The starting design is a 65-residue minibinder directed at a metallophosphoesterase from Planctomycetes bacterium ADurb.Bin412. All structures are computed, and each change in binding reflects how a structure prediction model rates the variant's interface, with nothing measured.

Target sequence: MPIPTDNPFHAVEAVLQKIPADVKIIVVDMHAEVTSEKVAMGWFLDGRVSVVFGTHTHVATADETILPKGTAYITDLGMTGPHESVLGRSIDKVLKSLTTQMPYAYSIATGDIRLNGILITVDSVTGKASRIERICVKGTASASAGYDESDGKPSENHSYLY

Starting binder sequence: MIKGIIFRPDRESPERLTLEQLLELVRLAAKEYLPGATVSIEGEYVVIRHDGDVQRFHPDRPLVN

In silico complex, binder last:
Amino acid sequence: MPIPTDNPFHAVEAVLQKIPADVKIIVVDMHAEVTSEKVAMGWFLDGRVSVVFGTHTHVATADETILPKGTAYITDLGMTGPHESVLGRSIDKVLKSLTTQMPYAYSIATGDIRLNGILITVDSVTGKASRIERICVKGTASASAGYDESDGKPSENHSYLY
Amino acid sequence: MIKGIIFRPDRESPERLTLEQLLELVRLAAKEYLPGATVSIEGEYVVIRHDGDVQRFHPDRPLVN
Repeated sequence: MPIPTDNPFHAVEAVLQKIPADVKIIVVDMHAEVTSEKVAMGWFLDGRVSVVFGTHTHVATADETILPKGTAYITDLGMTGPHESVLGRSIDKVLKSLTTQMPYAYSIATGDIRLNGILITVDSVTGKASRIERICVKGTASASAGYDESDGKPSENHSYLY
Repeated sequence: MIKGIIFRPDRESPERLTLEQLLELVRLAAKEYLPGATVSIEGEYVVIRHDGDVQRFHPDRPLVN
């Protein structure tokens, strides 16, 4: 049997029990690889939270819906970041690693910055969602790398993982 | 009824956003999907205000509401 501390359904249940009753709008980020666990979490929380969305795969899913008890659900929001990439990483390094089956260092891609997400409509009195819509916007930022030799110094405006 | 935008820069992903990139993306999203919203920077956050409701976004933190 799995131990209780590794069970995400037990973990979310414990967190929900600590939320004050007057908090009506609750949003859950399910960061997981396994699609069936994300879908199951949506059904488990249906009617108990406002929104359940998944992350991790970097690929937005086309399964957005309002569940029968008023919870908005989508399996994966998708990536907000550079889309001229393999899941955020530079194309050439990933292809070299995969096609040679040799370990190579990956680098962060910089081109085609987009926001992928959802627009939700929620009743603030009940906490129930009535609408979910996938959204996508493309930034105007250049596809060029953040490092720029034109001034002789690395750019200090790069995004960094923390 | 309130409307909100949810998206997430993935902390486990190598992709990263500057605050300026985040501001630009949020302004574009608000212009298209939340007409009448205002978008500003408050500290380390990009903030949307729409119909009296407030959302806050950080380039490398989980969803904040």

The binder's first strand lies along a target strand, with I2, G4 and I6 forming backbone hydrogen bonds to target V122, I120 and I118. In the following loop, R8 forms a salt bridge with target D29, while D10 and E12 hydrogen-bond to target H58 and H31. The first helix rests L25 on target I113, R114 and L115, and L28 and A29 on target V137. Each round modifies the parent, the best design so far.

## Round 1: K3E, R8D and L25F

The combination of K3E, R8D and L25F is predicted to be harmful. Strand residue E3 still meets target T121, and helix residue F25 adds target G139, but the loop loses its salt bridge to target D29 and the binder shifts. Placing D8 near another aspartate may be unfavorable, although the substitutions cannot be separated.

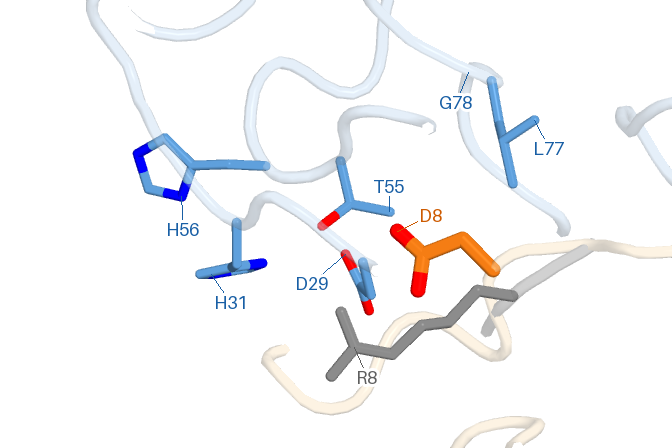
R8D near target D29 and T55, with the old side chain gray, the new one orange and target residues blue. Dashes in these pictures mark polar contacts in a single prediction; a bond that most other predictions lack is treated as absent in the text.

## Round 2: D10Y

D10Y scores about level with the parent and is not retained. The tyrosine gives up the hydrogen bond to target H58, but packs against target H58, M79, G88 and I108 and makes a backbone hydrogen bond to target T80. The binder moves and its P14 leaves target I108, so gains and losses may cancel.

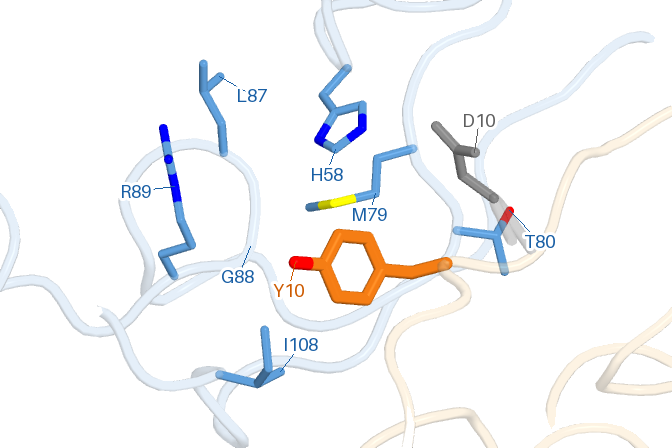
D10Y among target H58, M79, G88 and I108, with the old binder overlaid on the new pose.

## Round 3: I2D, R8N and P14M

With I2D, R8N and P14M, the design is a poorer predicted binder. D2 keeps its strand pairing but leaves target S124, and M14 exchanges target R89 and I108 for T80. The short, neutral N8 only grazes the target and cannot form the salt bridge, one possible cost among several in a shifted pose.

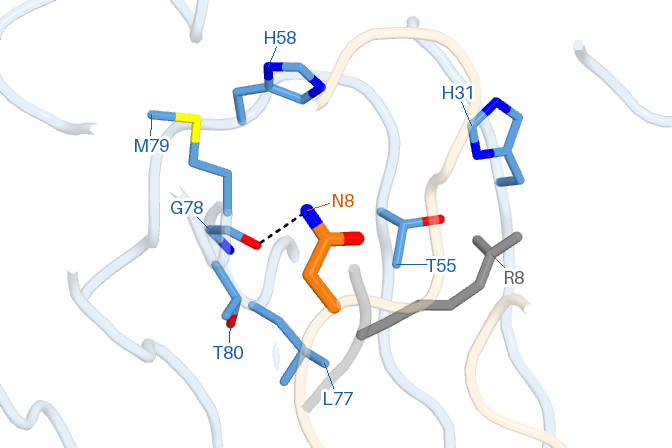
R8N near target T55, L77 and T80.

## Round 4: I6V, E12S and A29M

Together, I6V, E12S and A29M are expected to reduce affinity. The smaller V6 no longer reaches target V27, V51 or I120, and S12 loses the hydrogen bond to target H31. M29 adds target I135, apparently without compensating for the thinner contacts elsewhere.

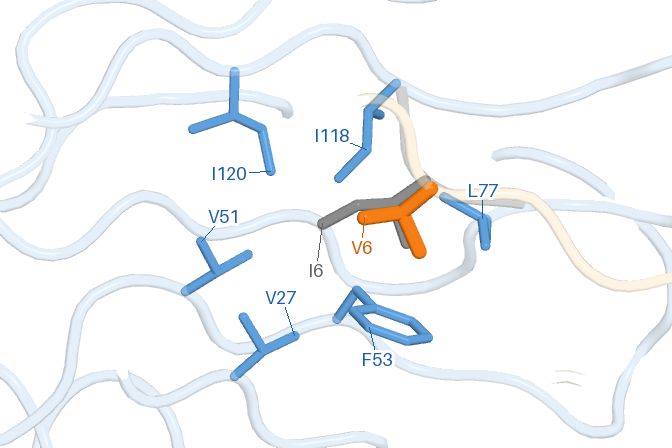
I6V beside target V27, V51, F53, I118 and I120.

## Round 5: I2R, G4R and L25A

I2R, G4R and L25A are predicted to be harmless as a set, and the parent stands. Both arginines preserve the strand's hydrogen bonds, which need only backbone atoms. A25 loses most of the leucine's packing as the binder shifts, and the contacts do not reveal why this carries no net cost.

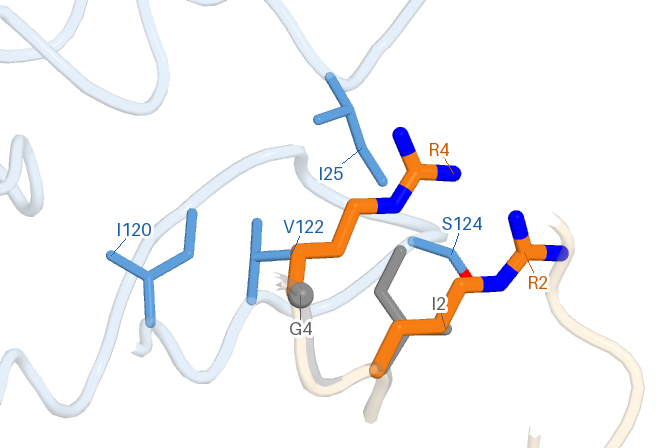
I2R and G4R near target I25, I120, V122 and S124.

## Round 6: P14G

P14G leaves predicted binding essentially unchanged and is set aside. The loop loses the proline's contacts with target R89 and I108 and the pose moves, suggesting that those contacts contribute little here.

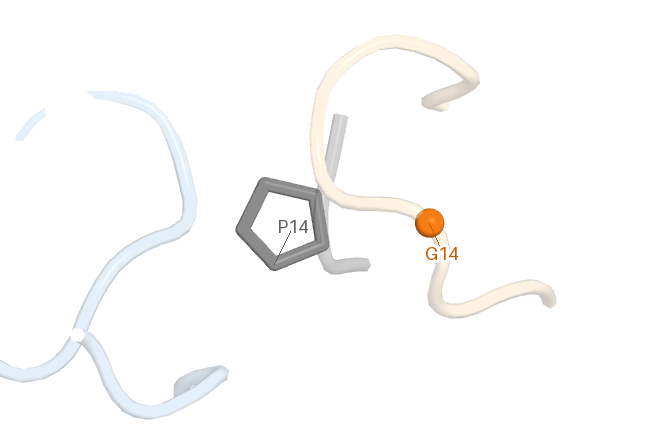
P14G with the old binder overlaid on the new pose and no target residue close enough to draw.

## Round 7: L34Y

The L34Y variant scores below the parent. Just beyond the helix, leucine packs against target L119, whereas tyrosine finds no stable partner. The bulkier ring may fit poorly, since the binder shifts and its distant E12 also loses the hydrogen bond to target H31.

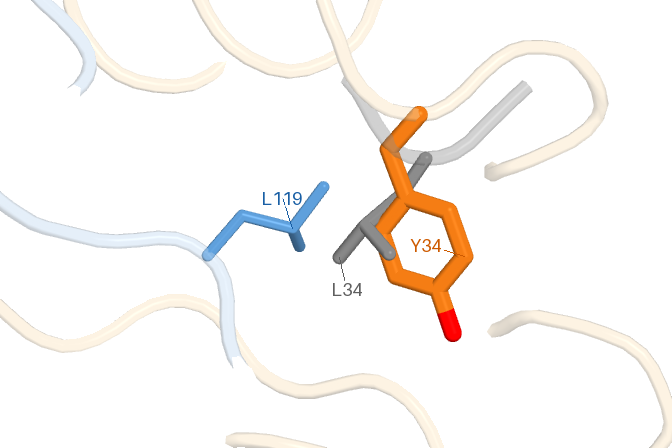
L34Y next to target L119.

## Round 8: I2S, P14D and E15Y

I2S, P14D and E15Y are jointly expected to enhance affinity, and this variant becomes the parent. In an adjusted pose, S2 keeps the backbone bond to target V122 and D14 retains target I108. Y15 extends the glutamate's contact with target P82 to I108 and I113. An aromatic ring suits this nonpolar patch, though its individual contribution is not isolated.

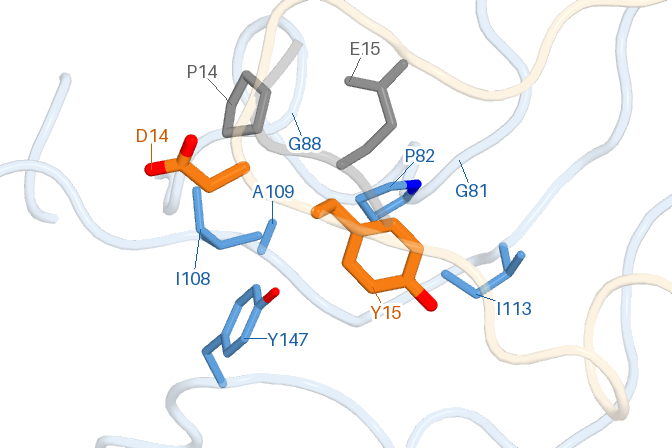
E15Y and P14D near target P82, I108 and I113.

## Round 9: I6L, Y15W and Y33N

Introducing I6L, Y15W and Y33N gives a poorer predicted binder. L6 adds target I120 and W15 adds target G81, but on the helix N33 trades target I135 for L119. The lost aromatic packing or the accompanying shift may outweigh those additions.

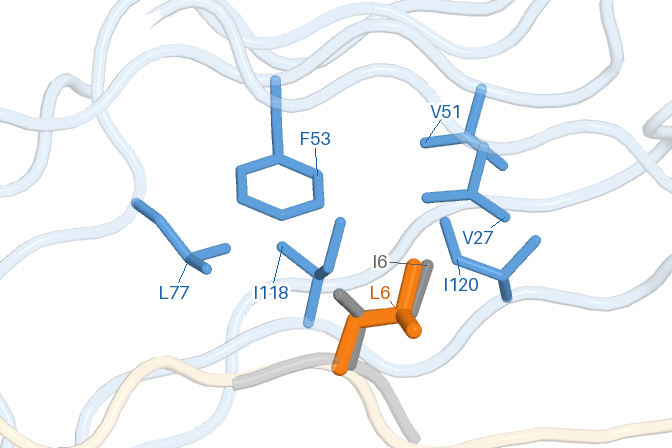
I6L among target V27, V51, F53, I118 and I120.

## Round 10: A29Y

A29Y scores far below the parent. Alanine sits against target V137, while tyrosine only brushes target L119, I135 and V137. The binder shifts and its L34 leaves target L119, suggesting that this helix face has no room for a large ring.

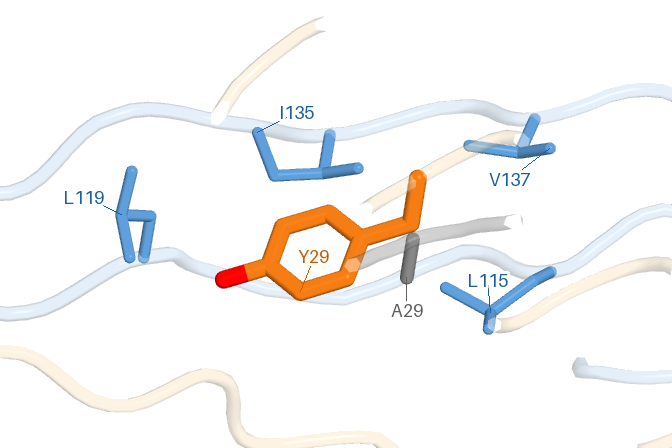
A29Y near target L119, I135 and V137.

## Round 11: G4F

G4F is predicted to be harmless but brings no advantage, so it is dropped. The phenylalanine keeps the backbone bond to target I120 and adds packing on target I25 and V122. This strand position seems to accept bulk without needing it.

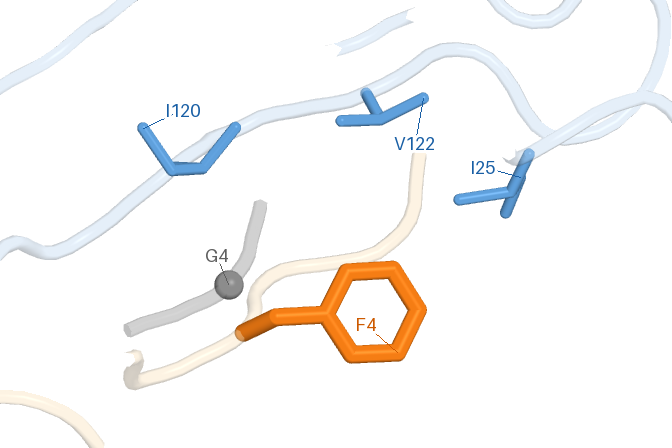
G4F beside target I25, I120 and V122.

## Round 12: D10Y

On the present parent, D10Y is predicted to be helpful and is carried forward. Y10 again loses the hydrogen bond to target H58, but keeps the backbone bond to target T80 and spreads onto target P82, G88 and I108. Binder E12 leaves target H31 and H56 for a salt bridge with target R89. The contrast with round 2 suggests that the substitutions from round 8 let the loop exploit the ring.

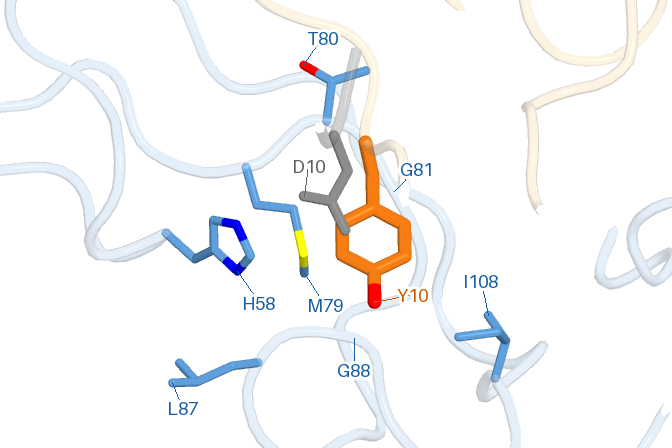
D10Y among target H58, M79, T80, G88 and I108.

## Round 13: M1G, Y10Q and L25M

M1G, Y10Q and L25M together are expected to reduce affinity sharply. G1 loses the terminal packing on target T121, V122 and D123. Q10 no longer covers target P82, G88 or I108, and binder E12 loses its salt bridge as the pose shifts. M25 adds target V137 and G139, evidently too little to offset the combined losses.

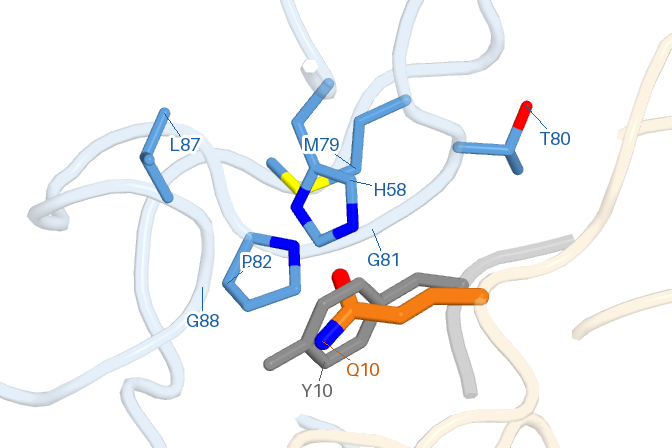
Y10Q near target H58, M79, P82 and G88.

## Round 14: G4R, R8H and P9L

The variant carrying G4R, R8H and P9L scores above the parent and replaces it. R4 adds packing on target I25. By now R8 has no salt bridge to lose, and H8 keeps target T55 while gaining a backbone hydrogen bond to target T80. L9 packs on that same threonine, which proline only grazed. A better-seated loop is a plausible explanation, though credit belongs to the set.

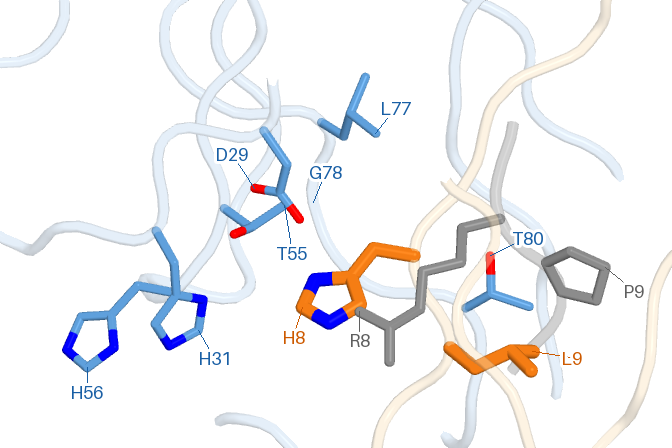
R8H and P9L near target D29, T55 and T80.

## Round 15: L9V

L9V is predicted to be harmful. Both side chains pack on target T80, so the contacts do not explain the difference. Valine's shorter, beta-branched shape may suit the loop less well.

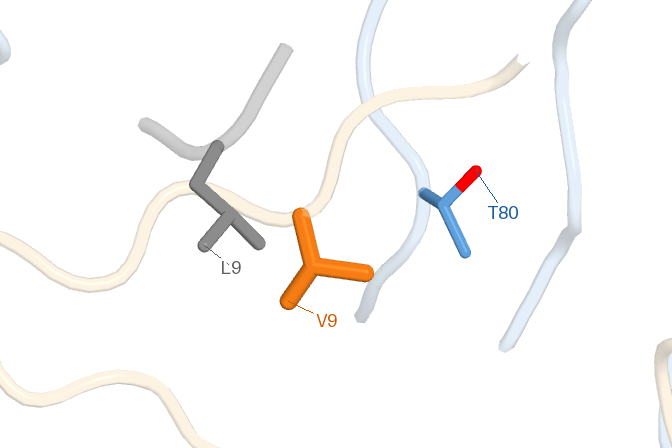
L9V beside target T80.

## Round 16: L25A

Made alone, L25A yields a poorer predicted binder. Alanine loses the packing on target I113, R114 and L115, and neighboring binder E24 loses its hydrogen bond to the target T140 backbone. Leucine appears to seat the helix here; in round 5, the other substitutions or the different parent may have masked its removal.

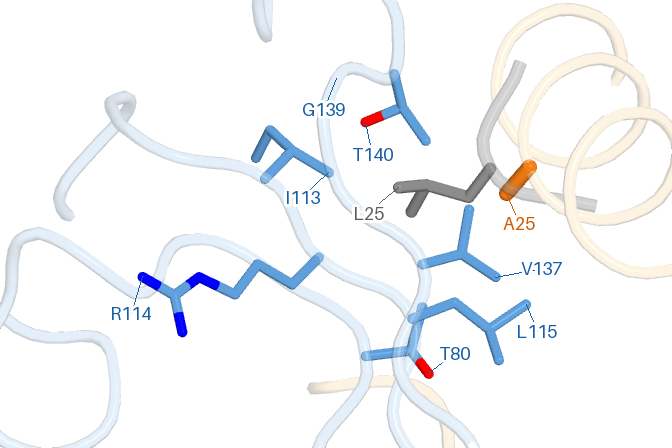
L25A near target I113, R114, L115 and T140.

## Round 17: I6F

I6F scores about the same as the parent and is not adopted. Phenylalanine touches the same target residues, V27, F53, I118 and I120, so this hydrophobic site appears to accept either shape. New contacts between binder E12 and target Y106 bring no net predicted gain.

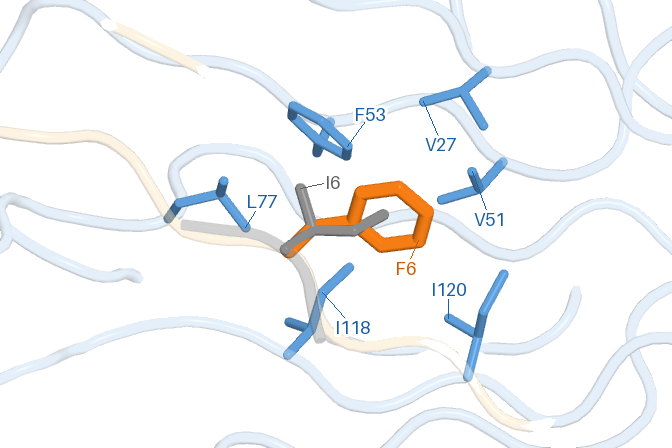
I6F among target V27, F53, I118 and I120.

## Round 18: Y10F

Y10F is expected to reduce affinity greatly. F10 has no stable target contact, the binder moves, and even the strand bonds to target I120 and V122 disappear. Only a hydroxyl is removed, and it has no identified hydrogen bond in the parent, so the contacts leave the size of this effect unexplained.

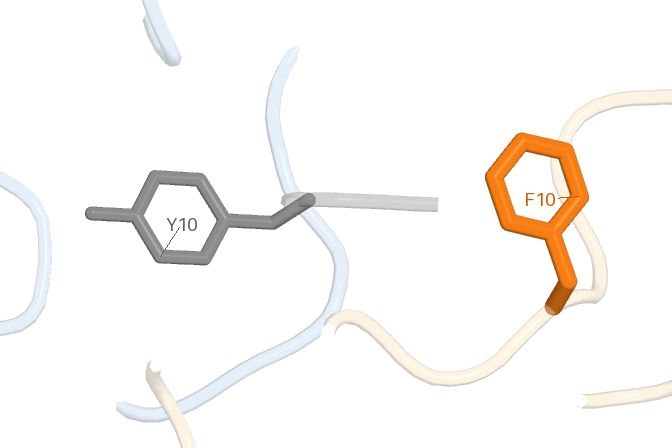
Y10F with the old binder overlaid on the new pose and no target residue close enough to draw.

## The resulting design

The best design is that of round 14, carrying I2S, G4R, R8H, P9L, D10Y, P14D and E15Y. It is a far better predicted binder than the starting design, and its interface is modelled with confidence.

Final binder sequence: MSKRIIFHLYRESDYRLTLEQLLELVRLAAKEYLPGATVSIEGEYVVIRHDGDVQRFHPDRPLVN

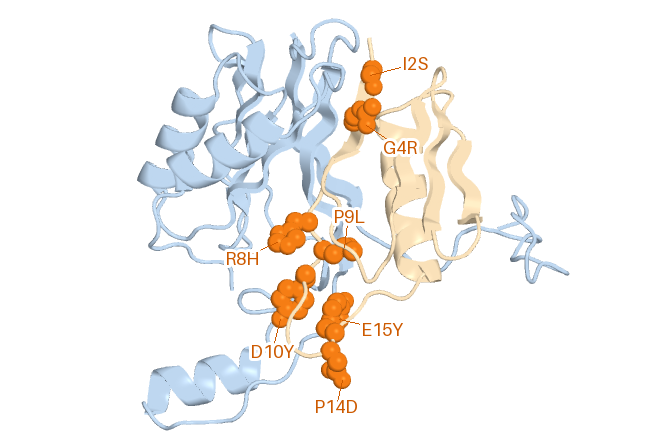
The final complex, with the target pale blue, the binder pale orange and side chains that differ from the start as orange spheres.

The predictions favor a binder strand paired with target I118, I120 and V122. Side chains can vary at binder positions 2 and 4, while isoleucine or phenylalanine at position 6 suits the hydrophobic site around target F53.

In the binder's loop, they favor backbone bonds from positions 8 and 10 to target T80, with leucine over valine at position 9. Tyrosine at position 10 covers target H58, M79, P82, G88 and I108, supported by Y15 and by a salt bridge from E12 to target R89.

On and just beyond the helix, they favor leucine at position 25 against target I113, R114 and L115, a small residue at 29 against target V137, and leucine at 34 against target L119. The clearest predicted liabilities are tyrosine at binder position 29 and phenylalanine at 10, followed by tyrosine at 34, alanine at 25 and valine at 9.